The target is a bacterial lactoylglutathione lyase-like lyase: MEIKKILTRLYVNDINTAIEFYKKLLNQDCDLRFKYTEMNLELAQIGNILILGGNHEALKPFKDTKATFLVDSVIEFREFLLKNDAVIVRDLKKVPTGMNLTVKHLDGTIVEYVEHKNINS

The starting binder is a nanobody: DVQLQASGGGSVQAGGSLRLSCVASQNLSSNYALGWYRQVPGSQRERVALIYKTTILYAGSVEGRFTISRDNAKNSIYLQMNNLKPEDSAVYYCRALYKDSYWGQGTQVTVSS

Backbone model:
Amino acid sequence: MEIKKILTRLYVNDINTAIEFYKKLLNQDCDLRFKYTEMNLELAQIGNILILGGNHEALKPFKDTKATFLVDSVIEFREFLLKNDAVIVRDLKKVPTGMNLTVKHLDGTIVEYVEHKNINS
Amino acid sequence: DVQLQASGGGSVQAGGSLRLSCVASQNLSSNYALGWYRQVPGSQRERVALIYKTTILYAGSVEGRFTISRDNAKNSIYLQMNNLKPEDSAVYYCRALYKDSYWGQGTQVTVSS
């Protein structure tokens, strides 16, 4: 079990403007950008920031999630978290980039765990 | 405790096929994630395939060649391995995971050029 990266989630209505601003602010290129059309969202990662773009209704189910942990294996984290009194918010599911899982930790913090399909490091 | 027994390993030439089987000592509920892992000497076990409810994942190196399946009536999971390559040679382990992890004893797969 390894946490590869911790991302701060940002919720915006205009993802193009946000991406250009955060590229300049962080002096980094966009690492990953994709549409999640099933949820009417577009997502972009720049450094340690995950930008979720959509209208208010599309963003509403996700705005309580405080962080995204990029991990080596979401199934390993799921079982560890369940043993440590976490509650499943959104169970294991395929997403465009791999698999995700959203849990509420024992302290009430909601965190998304993501395993990328093609990340080997 | 869940006990798992893996079988079906052996030696084949490159391009060949093998089917691994793993039998659980009891029925496994849908809460269990079931998988196949492999290990070469000197390395950690790597996940080859995972099945959890309707979700199936494969390692990129085996996608399109390997198929994981389950048969709840027989308490069994399978790994159909087609178009085998020398780099697929390893000890293969089945796993059942729900809060705790249960491993099979492993079965050797050897693929010759």
């Amino acid at each position: 079990m390894e946490i590869k990266k911790i991302l701060t989630r940002l919720y915006v209505n205009d993802i193009n403007t946000a991406i250009e601003f955060y590229k300049k602010l962080l002096n980094q290129d966009c690492d990953l950008r994709f549409k999640y059309t099933e949820m009417n969202l577009e997502l972009a990662q720049i450094g340690n920031i995950l930008i979720l773009g959509g209208n208010h209704e599309a963003l509403k189910p996700f705005k309580d999630t405080k962080a995204t942990f990029l991990v080596d294996s979401v199934i390993e984290f799921r079982e560890f978290l369940l043993k440590n009194d976490a509650v499943i918010v959104r169970d294991l599911k395929k997403v465009p980039t791999g698999m995700n899982l959203t849990v509420k930790h024992l302290d009430g913090t909601i965190v998304e765990y993501v395993e990328h399909k093609n990340i080997n490091s | 405790d869940v006990q798992l027994q893996a079988s079906g390993g052996g030696s084949v030439q490159a391009g060949g096929s093998l089917r691994l089987s793993c039998v659980a000592s009891q029925n496994l509920s849908s809460n269990y994630a079931l998988g196949w892992y492999r290990q070469v000497p000197g390395s950690q076990r790597e996940r080859v395939a995972l099945i959890y409810k309707t979700t199936i994942l494969y390692a990129g190196s085996v996608e399109g060649r390997f198929t994981i399946s389950r048969d709840n009536a027989k308490n069994s999971i399978y790994l159909q391995m087609n178009n085998l390559k020398p780099e697929d040679s390893a000890v293969y382990y089945c796993r059942a995971l729900y809060k705790d992890s249960y491993w099979g004893q492993g079965t050797q797969v050897t693929v010759s050029s």

The site spans a target helix, from Ile75 to Lys83, and a loop, from Asp91 to Lys94, with Ser73 and Met99 nearby. Hydrophobic side chains lie among charges of both signs. The binder's CDR3 starts against the helix, while CDR2 reaches both helix and loop. All structures and outcomes here are computed, not measured. Each mutant is built from and compared with the incumbent, the best design so far.

## Mutant 1

The Tyr98Ser variant shows poorer predicted binding. Tyr98, in CDR3, only grazes target Glu79 and Leu82, yet with serine the binder has no reliable placement. Such light contacts do not explain the loss.

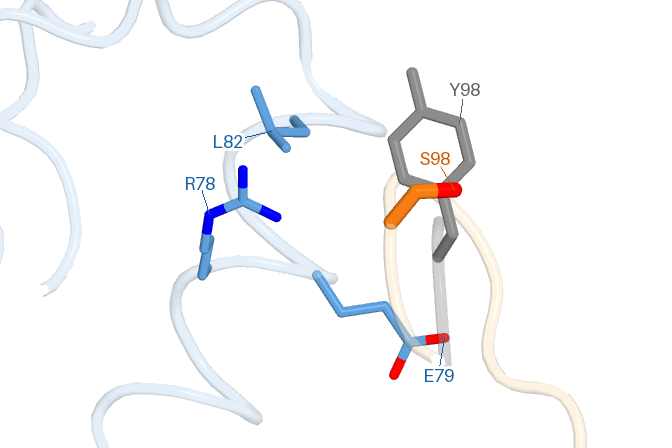
Tyr98Ser, with the old side chain in gray, the new in orange, and target Arg78, Glu79 and Leu82 in blue. Only one of the repeated predictions is pictured each time, with dashes for its possible hydrogen bonds; only those that persist from model to model count as bonds in the text.

## Mutant 2

Under Tyr98Asp/Asp100Arg, modelled binding to the target is worse. The incumbent's Asp100 forms a salt bridge with target Lys83, and the mutant's pose is uncertain. Both CDR3 swaps could bring like charges together, arginine near target Lys83 and aspartate near target Glu79.

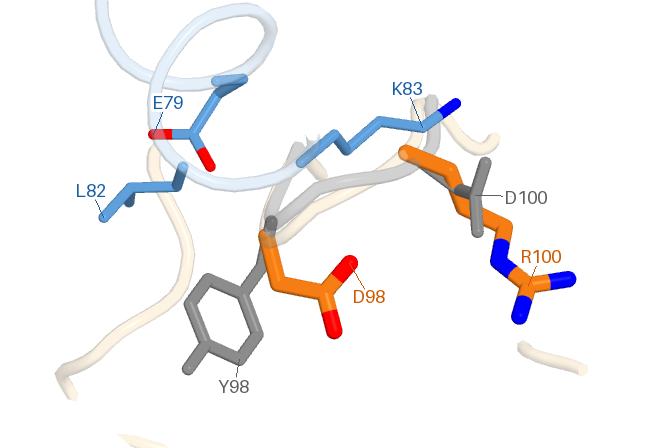
Tyr98Asp/Asp100Arg overlaid on the incumbent's pose, with target Glu79, Leu82 and Lys83.

## Mutant 3

For Tyr52Ser/Tyr98Gln, the model expects binding to fall sharply. Tyr52, in CDR2, hydrogen-bonds to target Arg78 and Asp91 and rests against them and Leu92. No convincing complex emerges. Serine is probably too short to do that work, though losing the binder's Tyr98 may also count.

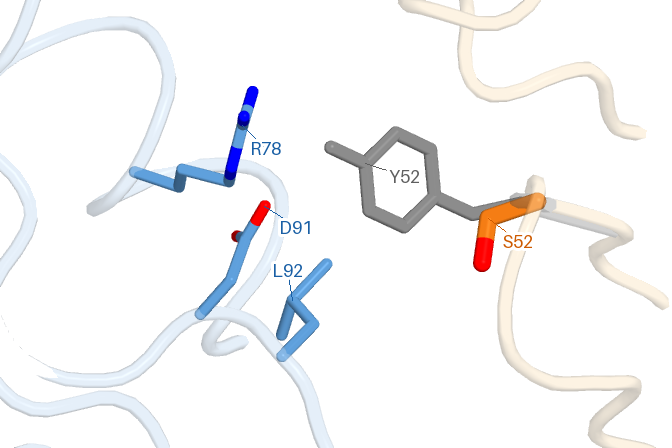
Tyr52Ser overlaid on the incumbent's pose, with target Arg78, Asp91 and Leu92.

## Mutant 4

The Lys99Tyr variant shows poorer computed binding. Lys99, in CDR3, lies against target Leu82 and Lys83, and its backbone hydrogen-bonds to target Glu79. The mutant cannot be placed with confidence, perhaps because a rigid ring fits less readily than a flexible chain.

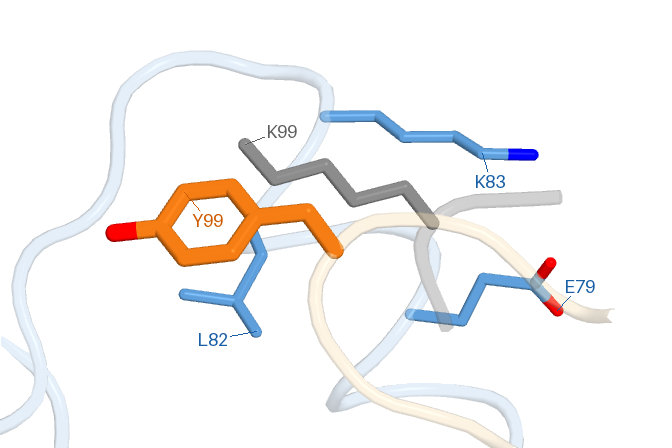
Lys99Tyr beside target Glu79, Leu82 and Lys83.

## Mutant 5

Under Arg95Lys/Lys99Phe, predicted binding is far worse. Arg95, in CDR3, pairs with target Glu76, and lysine keeps its charge with less reach. Phenylalanine again puts a ring at binder position 99. The pose is unresolved, and neither swap can be blamed alone.

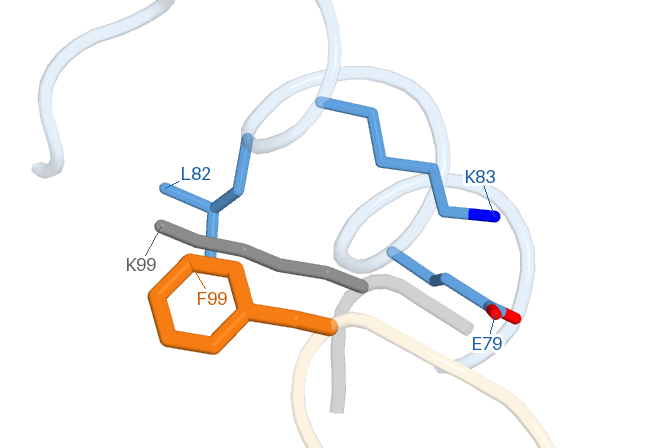
Lys99Phe beside target Glu79, Leu82 and Lys83.

## Mutant 6

For Tyr52Asn/Arg95Trp, binding is expected to drop steeply. The binder gives up both the ring against target Arg78, Asp91 and Leu92 and the charge facing target Glu76. Either change might explain why it finds no dependable pose.

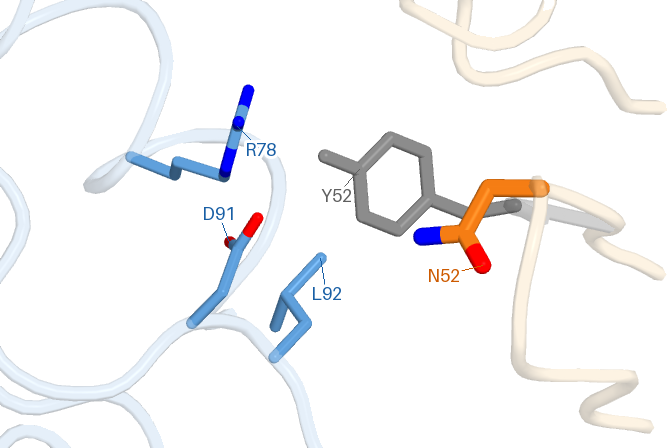
Tyr52Asn overlaid on the incumbent's pose, with target Arg78, Asp91 and Leu92.

## Mutant 7

The Ile56Val variant shows essentially unchanged predicted binding. Either side chain at this CDR2 position only brushes target Lys94, so the missing carbon seems to matter little. The incumbent keeps Ile56.

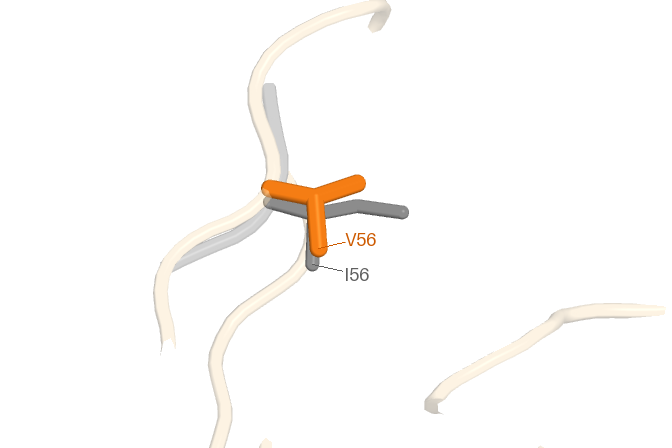
Ile56Val, with no target residue near enough to draw.

## Mutant 8

Under Thr55Ile/Arg95Gly, modelled binding is better. Thr55, in CDR2, hardly reaches the target loop, whereas isoleucine settles against its Leu92, Lys93 and Lys94. A larger hydrophobic group plausibly suits the leucine and the lysines' carbon stems. Gly95 forfeits the salt bridge to target Glu76.

Elsewhere, binder Asn31 gains a backbone hydrogen bond to target Arg78, and binder Leu57 and Tyr98 now lean on target Lys94 and Leu82, respectively. Binder Leu97 and Lys99 lose their hold on target Glu79, and Lys99 its packing against target Lys83. The swaps' effects cannot be separated, and both carry forward.

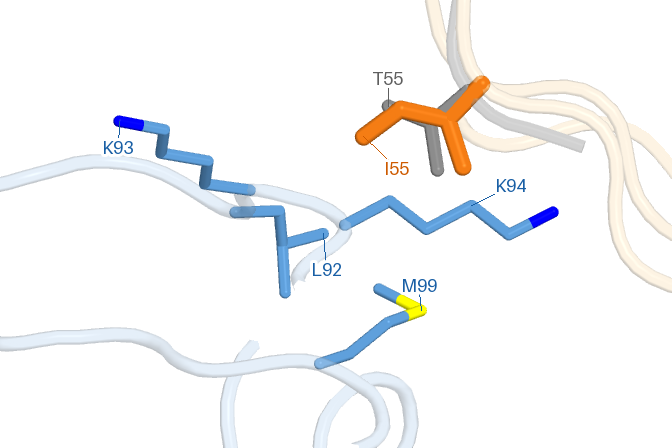
Thr55Ile beside target Leu92, Lys93, Lys94 and Met99.

## Mutant 9

For Thr54Asp/Tyr98Gly, the model expects binding to fall. Thr54, in CDR2, has no lasting target contact, but binder Tyr98 now rests on target Leu82. Glycine removes that ring and may loosen CDR3, which could explain the uncertain placement.

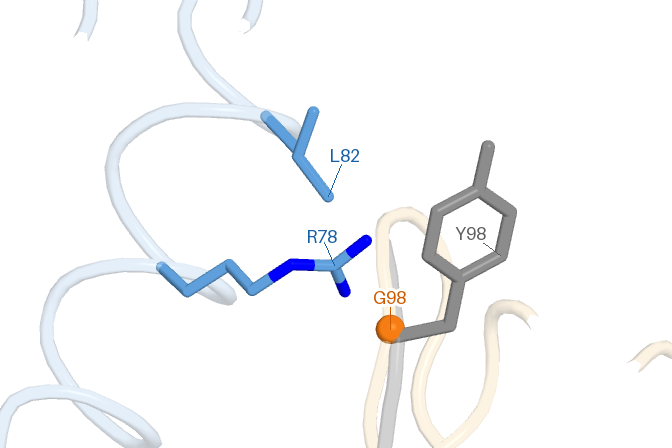
Tyr98Gly beside target Arg78 and Leu82.

## Mutant 10

The Leu50Ile/Tyr52Lys variant shows much poorer predicted binding. Binder Leu50 sits against target Ile75, and isoleucine changes the shape offered there. Lysine replaces the CDR2 ring with a positive charge near target Arg78. No credible pose results, and either swap could contribute.

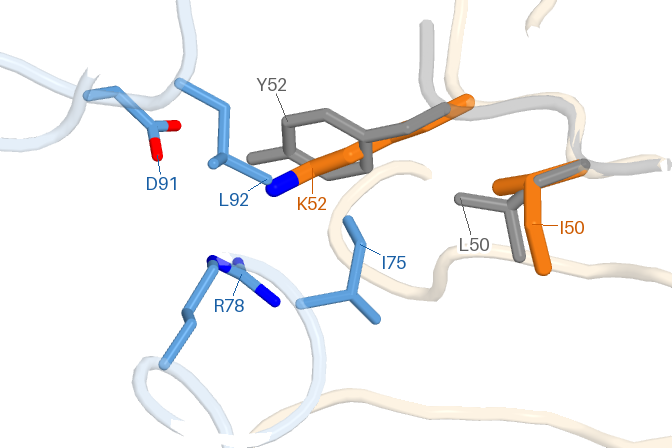
Leu50Ile/Tyr52Lys overlaid on the incumbent's pose, with target Ile75, Arg78, Asp91 and Leu92.

## Mutant 11

Under Tyr52Trp, computed binding is far worse. Tryptophan is aromatic but bulkier, and lacks tyrosine's hydroxyl. The binder loses its defined pose, suggesting that target Arg78, Asp91 and Leu92 call for tyrosine's particular size and hydrogen bonding.

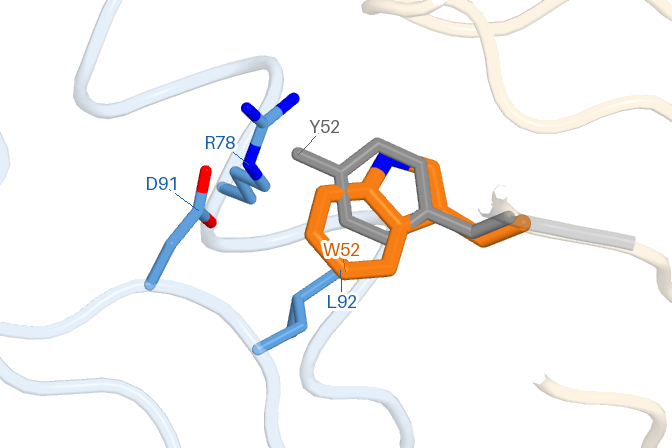
Tyr52Trp beside target Arg78, Asp91 and Leu92.

## Mutant 12

For Leu97Val/Tyr98Leu, binding is expected to fall a long way. These CDR3 residues cover target Ile75 and Leu82, respectively. Both replacements are hydrophobic but smaller, and the complex becomes doubtful, so reach and shape may matter as well as greasiness.

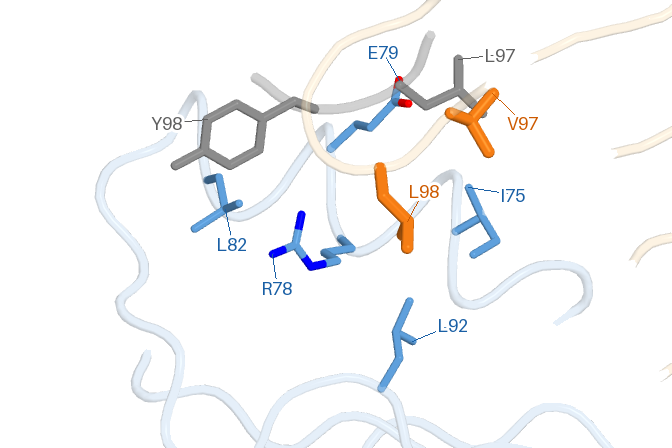
Leu97Val/Tyr98Leu beside target Ile75, Arg78, Glu79, Leu82 and Leu92.

## Mutant 13

The Tyr98Gly variant shows much poorer modelled binding. Removing the side chain that meets target Leu82 is enough on its own to leave the binder without a clear placement. Lost packing and a floppier loop are both plausible causes.

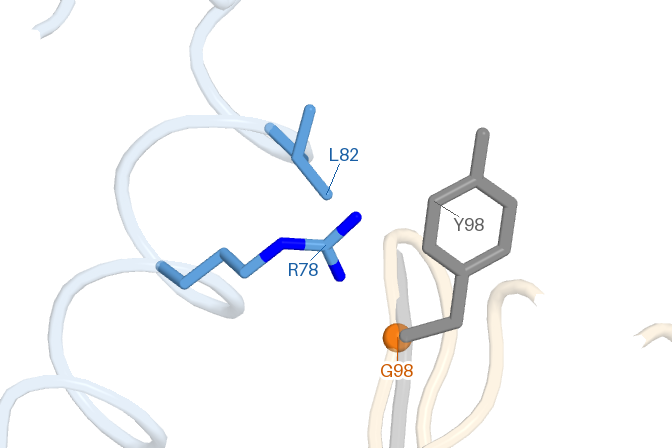
Tyr98Gly with target Arg78 and Leu82.

## Mutant 14

Under Lys99Tyr/Asp100Thr, predicted binding is far worse. Binder Lys99 lies on target Leu82, while Asp100 now only skims target Lys83. The mutant has no trustworthy pose. Lys99Tyr was already unfavorable alone, and removing the neighboring acid may add to the cost.

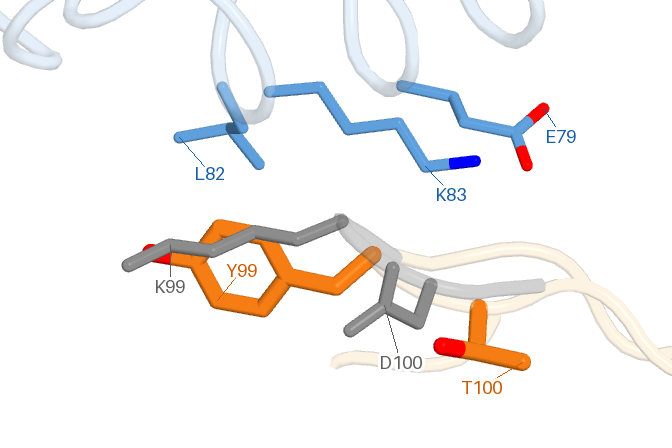
Lys99Tyr/Asp100Thr beside target Glu79, Leu82 and Lys83.

## Mutant 15

For Asn31Asp/Ser101His, the model expects a large fall in binding. Asn31, in CDR1, has a backbone hydrogen bond to target Arg78, and Ser101, in CDR3, hydrogen-bonds to target Glu79. Histidine may be too large for serine's role, but with paired swaps and no settled pose, the cause stays open.

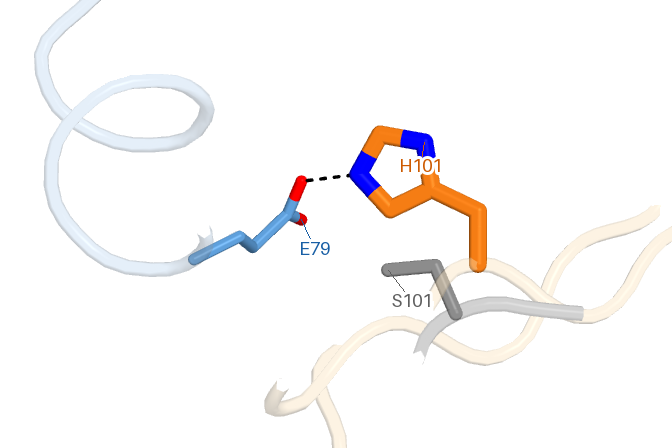
Ser101His beside target Glu79.

## Mutant 16

The Asn31Arg/Leu57Gly variant shows better predicted binding. Binder Arg31 only grazes target Arg78, without the earlier hydrogen bond. Gly57, in CDR2, gives up leucine's packing against target Lys94 and Met99 and scarcely meets target Ile75 and Glu115.

The binder also shifts. Framework Tyr37 now presses against and hydrogen-bonds to target Glu76, and framework Arg47 lies against target Ser73 while losing its salt bridge to target Glu115. Binder Ile56 loses a backbone hydrogen bond to target Lys94, and binder Leu97 comes off target Ile75. The gain may owe more to this reseating than to either new residue's contacts. Both swaps carry forward.

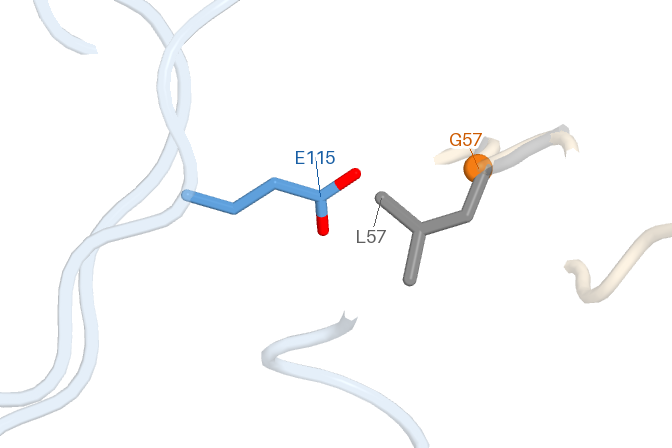
Leu57Gly near target Glu115, with the old binder overlaid on the new pose.

## Mutant 17

Under Lys99Glu, modelled binding is worse. Lysine's packing against target Leu82 gives way to a faint touch on target Lys83, and binder Tyr98 loses Leu82 too. Glutamate's shorter carbon stem and negative charge probably suit this hydrophobic spot near target Glu79 poorly.

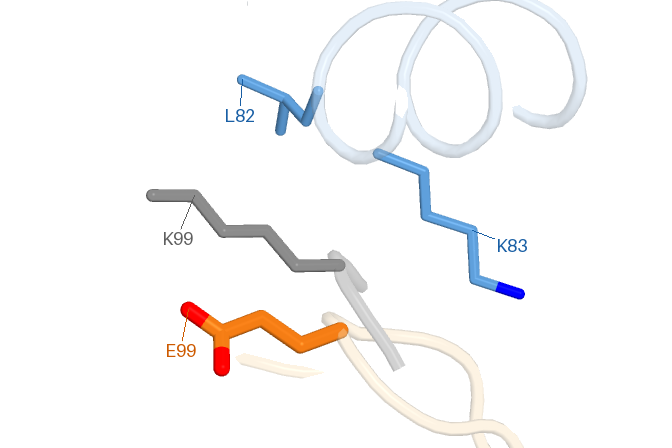
Lys99Glu beside target Leu82 and Lys83.

## Mutant 18

For Thr54Asp, the model expects binding to rise. Both residues make only glancing contact with target Lys94, so the contacts do not account for the gain. Longer-range attraction between the new acid and that lysine is one possibility. The swap joins the incumbent.

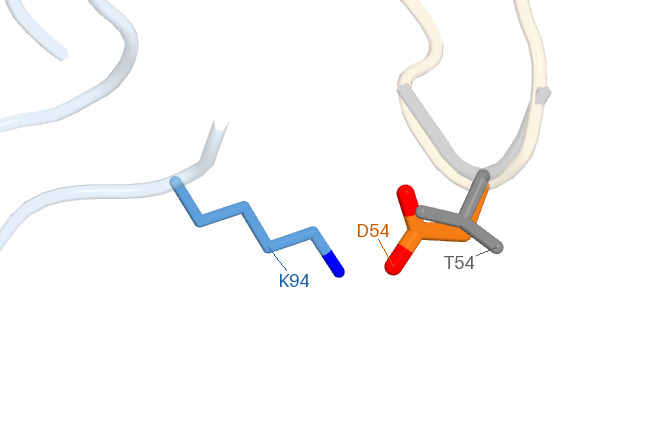
Thr54Asp beside target Lys94.

## Mutant 19

The Arg31Asp/Tyr98Gly variant shows poorer computed binding. The incumbent's Arg31 now has a backbone hydrogen bond to target Arg78, which aspartate preserves. Gly98 loses the packing against target Leu82 and merely skirts target Glu79 and Lys83. That is the likelier cause, given how Tyr98Gly fares alone.

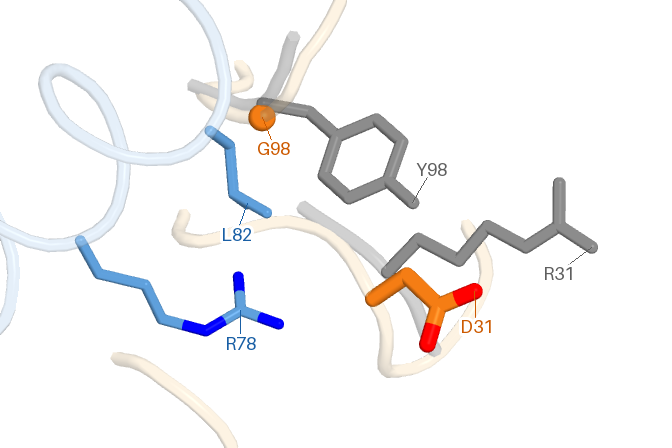
Arg31Asp/Tyr98Gly beside target Arg78 and Leu82.

## The resulting design

The best design overall is mutant 18, which carries Asn31Arg/Thr54Asp/Thr55Ile/Leu57Gly/Arg95Gly: DVQLQASGGGSVQAGGSLRLSCVASQNLSSRYALGWYRQVPGSQRERVALIYKDIIGYAGSVEGRFTISRDNAKNSIYLQMNNLKPEDSAVYYCGALYKDSYWGQGTQVTVSS

It is predicted to bind far better than the starting nanobody, with moderate confidence in the modelled interface.

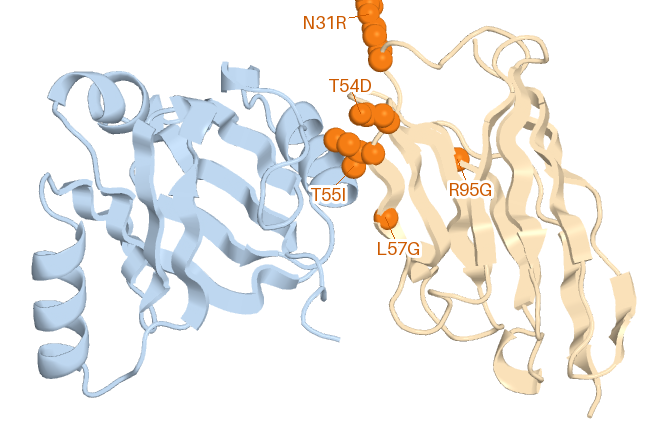
The final complex, with the target in pale blue, the binder in pale orange and the changed side chains as orange spheres.

## What this target wants

In CDR2, the predictions favor tyrosine at position 52, hydrogen-bonded to target Arg78 and Asp91. Around it, the best design has Leu50 against target Ile75, Lys53 paired with target Asp91, an acid at 54 near target Lys94, and hydrophobic Ile55 across the target loop.

Along the target helix, they favor binder Tyr98 and Lys99 on target Leu82, with Leu97 and the small hydroxyl of Ser101 meeting target Glu79. The framework takes part too: Tyr37 hydrogen-bonds to target Glu76, and Arg47 forms salt bridges with target Asp72 and Glu76. The binder's Arg31, Ile55, Gly57 and Gly95 are supported only as members of paired swaps.

The predictions argue against replacing binder Tyr52, even with tryptophan, shrinking Tyr98, or putting a ring or an acid at binder position 99.